User: The surface this nanobody covers is a face of beta strands, with adjoining loops, on a histidine kinase from Actinomycetota, possibly one domain of it.

Target: MLTDRGLDAAVSGLAERCPVPVAVDIDVDPRPPGAIETAAYYVVAESLTNVGKHAGARSAAVEIHRDGPQLSIEVRDDGHGGASRTPGSGLEGLAQRVEALDGSLTIASPPGGPTIVRAELPCAS

Starting nanobody: QVQLVESGGGLVQAGGSLRLSCAASGSIFRKYSTGWYRQAPGKQRELVAAIFSRGLTMYADSVKGRFTLSRDNAKNTVYLQMNSLKPEDTAVYYCNVSARDIYWGQGTQVTVSS

Structure prediction before any mutation:
Amino acid sequence: MLTDRGLDAAVSGLAERCPVPVAVDIDVDPRPPGAIETAAYYVVAESLTNVGKHAGARSAAVEIHRDGPQLSIEVRDDGHGGASRTPGSGLEGLAQRVEALDGSLTIASPPGGPTIVRAELPCAS
Amino acid sequence: QVQLVESGGGLVQAGGSLRLSCAASGSIFRKYSTGWYRQAPGKQRELVAAIFSRGLTMYADSVKGRFTLSRDNAKNTVYLQMNSLKPEDTAVYYCNVSARDIYWGQGTQVTVSS
Repeated sequence: MLTDRGLDAAVSGLAERCPVPVAVDIDVDPRPPGAIETAAYYVVAESLTNVGKHAGARSAAVEIHRDGPQLSIEVRDDGHGGASRTPGSGLEGLAQRVEALDGSLTIASPPGGPTIVRAELPCAS
Repeated sequence: QVQLVESGGGLVQAGGSLRLSCAASGSIFRKYSTGWYRQAPGKQRELVAAIFSRGLTMYADSVKGRFTLSRDNAKNTVYLQMNSLKPEDTAVYYCNVSARDIYWGQGTQVTVSS
């Protein structure tokens, strides 16, 4: 789905599988390079998996857009927080992949929530 | 270094309306998501509404259809229009901005009397 139909279709599919409602807004024209597109997909996939597993959340939202030479990804849920980049976690492995592409991944997840996963990926190459 | 100032809270009768404002200093609201949370005495802080940098919104189920979140990027301000207020909406309302960390305002009290 990702290779054939891009991020919009792929992320919408992830949102449909999430056990809570997920609002989606994706504006990524022109289409990102394949490695960047794949990294963005996995940021959303891992983040929404965490919503489903660790939740207390009743809803989530995903926004992906180009901001000049960067692709910006944000996933937010309304759960009770406490997520982090722990060693061996899917988010830590994903942060390493994002950072290998000269991007950044941050998580803000105070006790009581919200949880916000934000990634920035270069798109100008 | 982001400072947030909430205003517009107060006392209102059930069924009434209030408009909360959250003005930011030192940053560009356009780039970051913002939102409103509330905390009633003895309860945990909960989402009311959030708006992403491109305008995607989230609302708590308890406020959908009654509250509207909007943003004025020229004024670095986010607004929460609260209509059809109920006593259970009584809380301190906090604005936030979500950058690398979440920055919170000091809160504004909303009290809805029956």

Expert: Every structure and effect here is computed from a model of the interface, not measured. Numbering is sequential along each chain rather than by antibody convention. All replacements are in the binder, and each round builds on, and is compared with, the best design so far.

User: Does p.Ser33Lys + p.Leu56Phe leave affinity intact?

Expert: No, predicted affinity drops sharply. In the starting design, Ser33 in CDR1 hydrogen-bonds to target Glu74 and Arg76, while Leu56 in CDR2 rests against target Ala23 and Asp25. Larger side chains may crowd these spots, but the variant cannot be placed reliably.

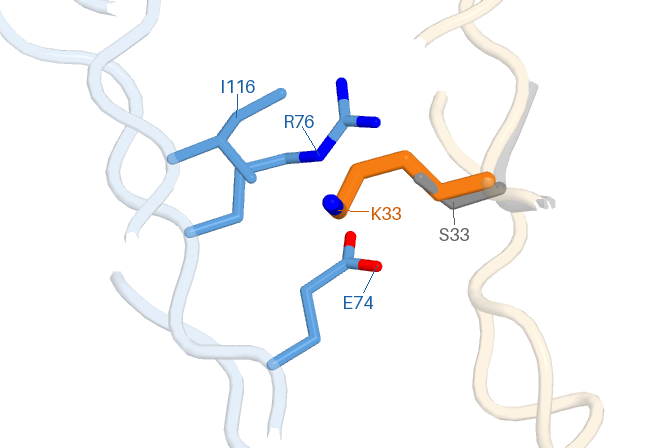
Here p.Ser33Lys is overlaid on the earlier design, with the old side chain gray, the new orange, and target Glu74, Arg76 and Ile116 blue. Each close-up shows one of several predicted models, with close polar atoms joined by dashes; a bond that most other predictions lack is treated as absent in the text.

User: Is p.Ser33His + p.Leu56Val worth pursuing?

Expert: No, it is predicted to bind worse. Its contacts are uncertain; histidine may not reproduce serine's hydrogen bonds, and valine has less reach than leucine.

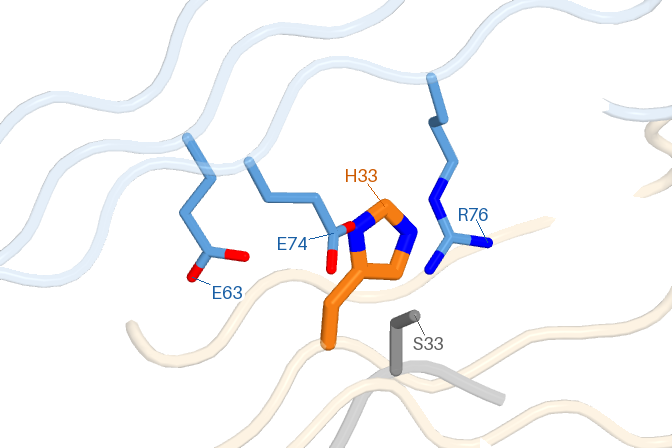
This shows p.Ser33His near target Glu63, Glu74 and Arg76.

User: Would p.Arg54His + p.Met58Leu + p.Ser98Asp + p.Arg100Phe mature affinity?

Expert: No, modelled affinity erodes badly. Beforehand, Arg54 meets target Glu63 and His65, Met58 covers target Ala60, Ala61, Arg76 and Asp77, Ser98 hydrogen-bonds to that arginine, and Arg100 grazes target Thr106. With no dependable new structure, blame cannot be assigned.

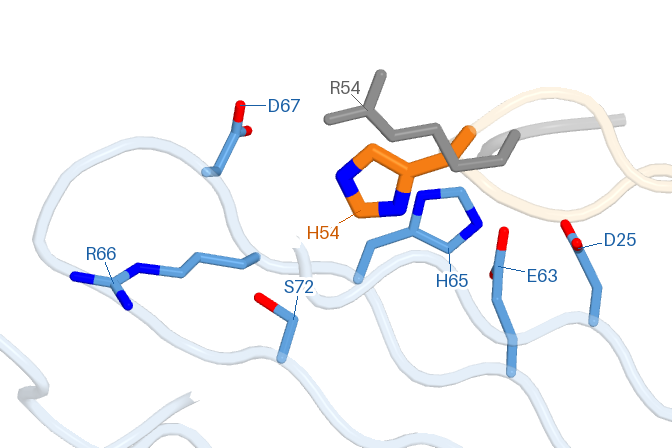
Target Glu63, His65 and Asp67 appear with p.Arg54His.

User: Is p.Ser53Lys + p.Leu56Phe a gain-of-affinity change?

Expert: No, it reduces predicted affinity. Ser53 hydrogen-bonds to target Glu63 through both backbone and side chain. Lysine might seem a match for glutamate, but it removes the hydroxyl, and no clear arrangement emerges. Phenylalanine could equally be responsible.

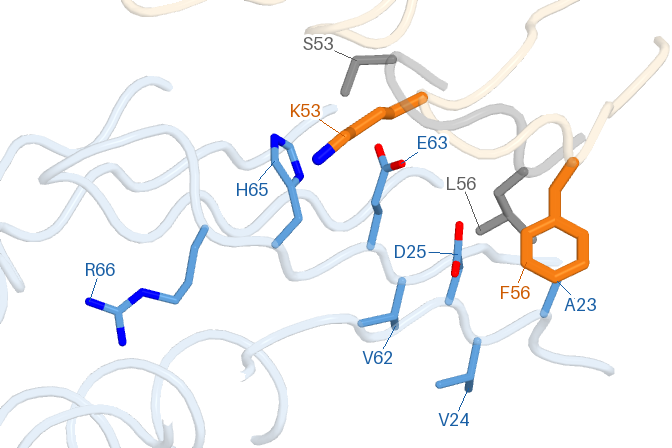
This shows p.Ser53Lys + p.Leu56Phe with target Ala23, Asp25 and Glu63.

User: Does affinity survive p.Phe52Lys + p.Leu56Lys?

Expert: No, computed affinity falls steeply. Phe52 in CDR2 lies across target Ala61, Glu63, Glu74 and Arg76. The new contacts are unresolved, but lysines probably replace hydrophobic packing poorly, even beside acidic residues.

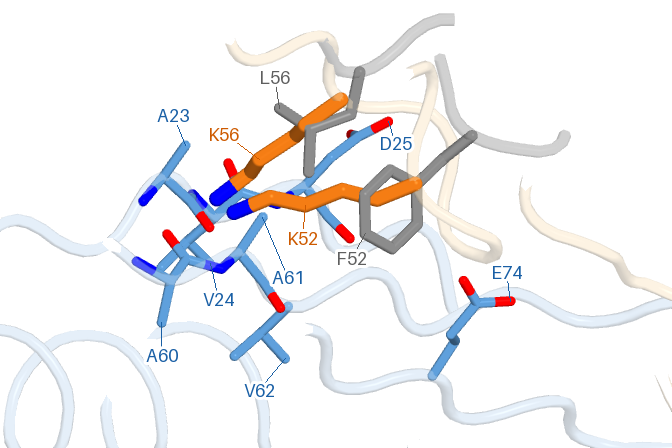
Here p.Phe52Lys + p.Leu56Lys is overlaid on the earlier design, near target Asp25, Ala61 and Glu74.

User: Is p.Thr34Ser + p.Ser98Ala worth pursuing?

Expert: Not for binding, which is predicted to stay about the same. Binder position 34 skims target Arg76 either way. Ala98 in CDR3 trades a hydrogen bond to that arginine for contact with target Ile116, suggesting the bond is dispensable. The starting design remains the best so far.

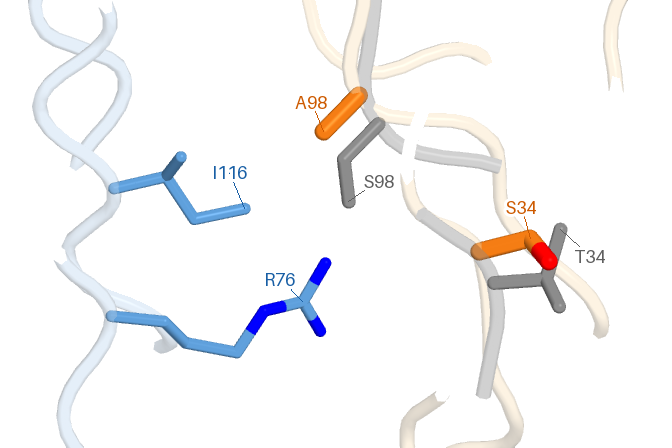
Target Arg76 and Ile116 appear with p.Thr34Ser + p.Ser98Ala.

User: Would p.Phe52Tyr + p.Leu56Ile count as affinity-maturing?

Expert: No, expected affinity erodes severely. Tyrosine adds a hydroxyl to the ring lying over target Ala61 and Glu63, and isoleucine branches earlier than the leucine beside target Ala23. Either could spoil the fit, though the resulting geometry is uncertain.

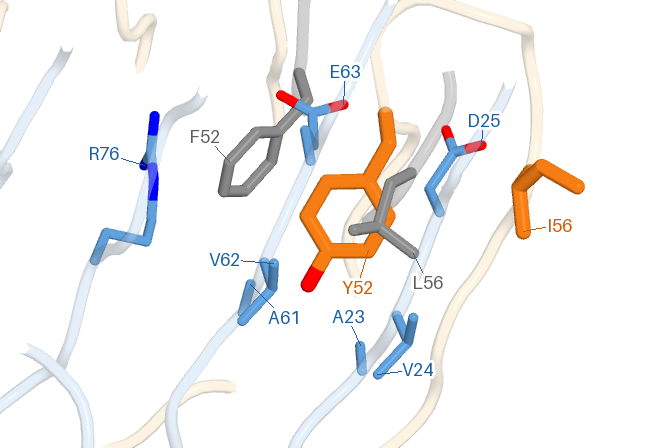
This shows p.Phe52Tyr + p.Leu56Ile with target Ala23, Ala61 and Glu63.

User: Does p.Phe52Tyr + p.Thr57Val gain affinity?

Expert: No, it greatly reduces predicted affinity. The variant has no trustworthy placement. Binder Thr57 makes no lasting target contact, so suspicion falls on tyrosine, although valine could disturb the loop.

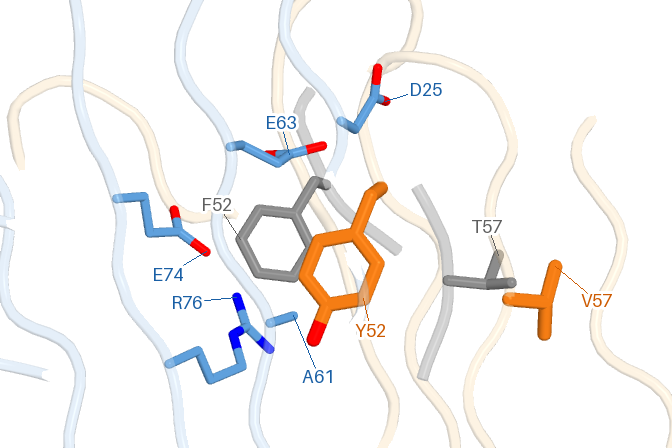
Target Ala61, Glu63 and Arg76 appear with p.Phe52Tyr + p.Thr57Val.

User: Does p.Phe52Tyr + p.Ser53Leu preserve affinity?

Expert: No, modelled affinity drops heavily. Leucine lacks serine's hydroxyl for bonding to target Glu63, and the new contacts are unclear. Tyr52 is common to three large losses, which implicates it without isolating it.

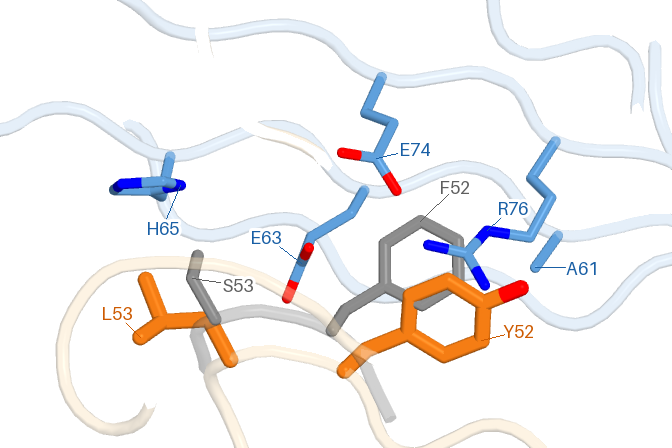
This shows p.Phe52Tyr + p.Ser53Leu with target Glu63, His65 and Glu74.

User: Is p.Phe52Leu + p.Ser53Ala + p.Arg100Glu + p.Ile102Val worth pursuing?

Expert: Yes, it is predicted to bind better and becomes the best design so far. Leu52 keeps phenylalanine's partners. Position 53 exchanges its bonds to target Glu63 for a backbone hydrogen bond to target Glu74, while the backbones of binder Gly55 and Leu56 take up Glu63. Smaller side chains may let CDR2 settle differently.

In CDR3, Glu100 has no stable partner, Val102 keeps target Pro110 but loses Ala108, Pro114 and Ile116, and Ser98 releases target Arg76. No single replacement can take the credit.

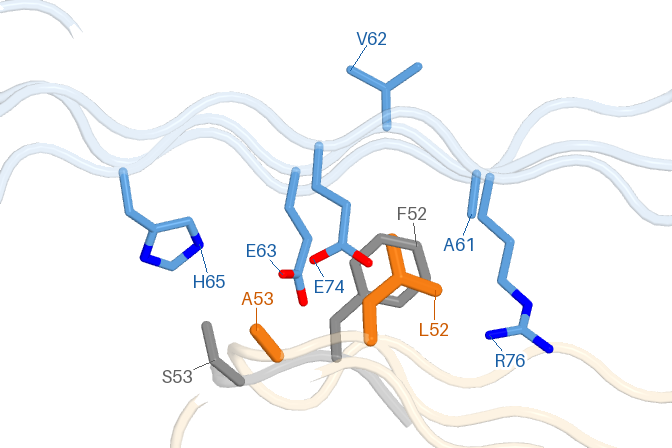
Target Ala61, Glu63, Glu74 and Arg76 appear with p.Phe52Leu + p.Ser53Ala.

User: Would p.Leu56Tyr + p.Asn96Met mature affinity?

Expert: No, computed affinity erodes drastically. Leu56 now nestles among target Ala23, Val24, Asp25, Ala61 and Glu63, while Asn96 only brushes target Arg76 and Pro114. Either newcomer may be too bulky, but no reliable structure settles which.

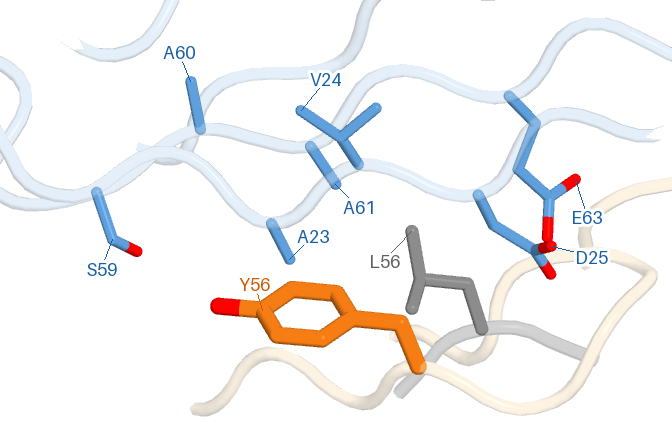
This shows p.Leu56Tyr near target Ala23, Asp25 and Glu63.

User: Is p.Thr34Ser + p.Asn96Asp a gain-of-affinity change?

Expert: Yes, predicted affinity improves, and both replacements carry forward. Asp96 turns a glancing contact into a salt bridge with target Arg76, and binder Trp104 gains contact with target Pro114. Ser34 still only skims the arginine, so charge pairing is the likelier explanation.

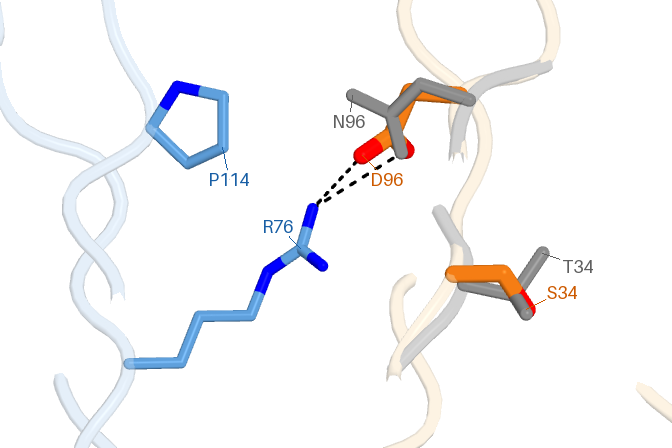
Target Arg76 and Pro114 appear with p.Thr34Ser + p.Asn96Asp.

User: Does p.Ser98Gly + p.Asp101Glu leave affinity unchanged?

Expert: No, modelled affinity actually increases, making this the best design so far. Ser98 contacts target Ile116 and bonds through its backbone to target Arg118; glycine merely grazes both. Position 101 stays marginal to target Ala108, which binder Val102 now engages. Glycine's flexibility may help, but the contacts do not clearly explain the gain.

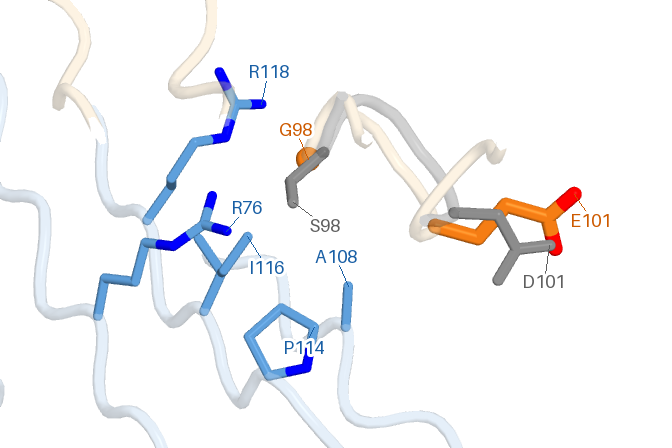
This shows p.Ser98Gly + p.Asp101Glu with target Ala108, Ile116 and Arg118.

User: Is p.Arg30Ser + p.Asp96Asn worth pursuing?

Expert: Not for binding; the prediction is essentially unchanged, so neither is kept. Binder position 30 has no steady partner either way. Asn96 holds target Arg76 by a hydrogen bond instead of a salt bridge, and binder Val102 loses target Ala108. The negative charge thus seems optional here, which tempers the earlier explanation.

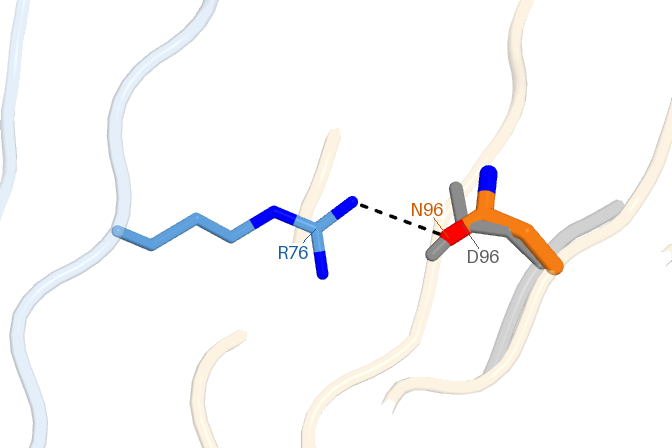
Target Arg76 appears with p.Asp96Asn.

User: Would p.Leu52Ile + p.Gly55Leu be affinity-maturing?

Expert: No, expected affinity erodes sharply. Leu52 covers the patch around target Glu63, to which Gly55's backbone bonds. Isoleucine's branching may fit badly, or the loop may need glycine's backbone freedom; the variant's placement is too uncertain to tell.

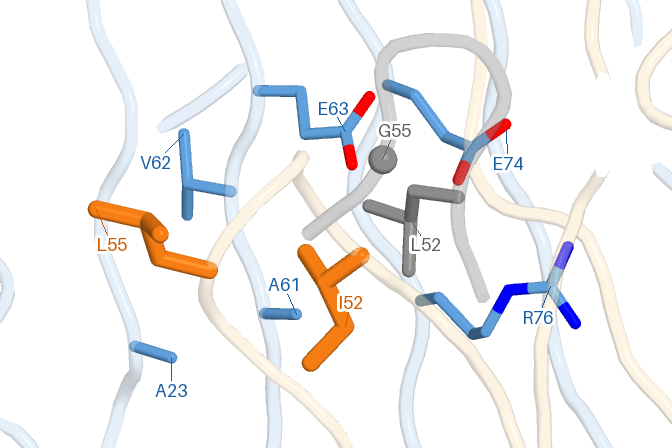
This shows p.Leu52Ile + p.Gly55Leu with target Ala61, Glu63 and Glu74.

User: Does p.Ser33Asn + p.Leu56Tyr gain affinity?

Expert: No, predicted affinity is much lower. Both side chains grow, possibly disrupting serine's bonds to target Glu74 and Arg76 and leucine's fit around target Ala23. The new contacts are unknown.

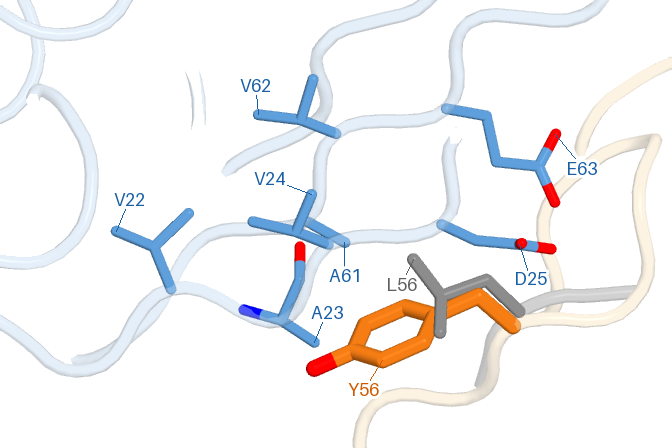
Here p.Leu56Tyr is overlaid on the earlier design, near target Ala23, Asp25 and Glu63.

User: Which design is best overall?

Expert: The one carrying p.Thr34Ser + p.Phe52Leu + p.Ser53Ala + p.Asn96Asp + p.Ser98Gly + p.Arg100Glu + p.Asp101Glu + p.Ile102Val. It is predicted to bind far better than the start, with a confidently modelled interface.

Sequence: QVQLVESGGGLVQAGGSLRLSCAASGSIFRKYSSGWYRQAPGKQRELVAAILARGLTMYADSVKGRFTLSRDNAKNTVYLQMNSLKPEDTAVYYCDVGAEEVYWGQGTQVTVSS

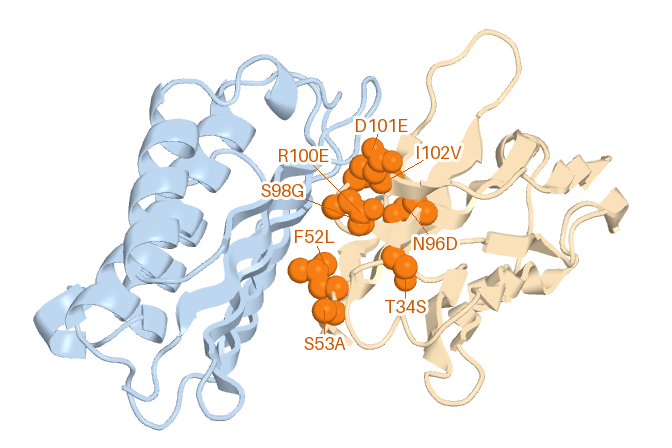
The whole complex shows the target pale blue, the binder pale orange, and side chains differing from the start as orange spheres.

User: What does this target want from a binder?

Expert: The predictions favor a compact CDR2 against the strands: hydrophobic Leu52, Leu56 and Met58 around target Ala61, small Ala53 and Gly55, and backbone hydrogen bonds to target Glu63. Binder Arg54 adds a salt bridge to target Asp67.

They also favor polar partners for target Arg76: a small serine at binder position 33, which reaches target Glu74 too, and aspartate or asparagine at 96. Binder Tyr37, Val102 and Trp104 supply nonpolar surface around target Pro114.

They disfavor larger residues at binder positions 33 and 55, lysine, tyrosine or isoleucine at 52, and every tested departure from Leu56. Each came with another replacement, so these cautions are inferences from combinations.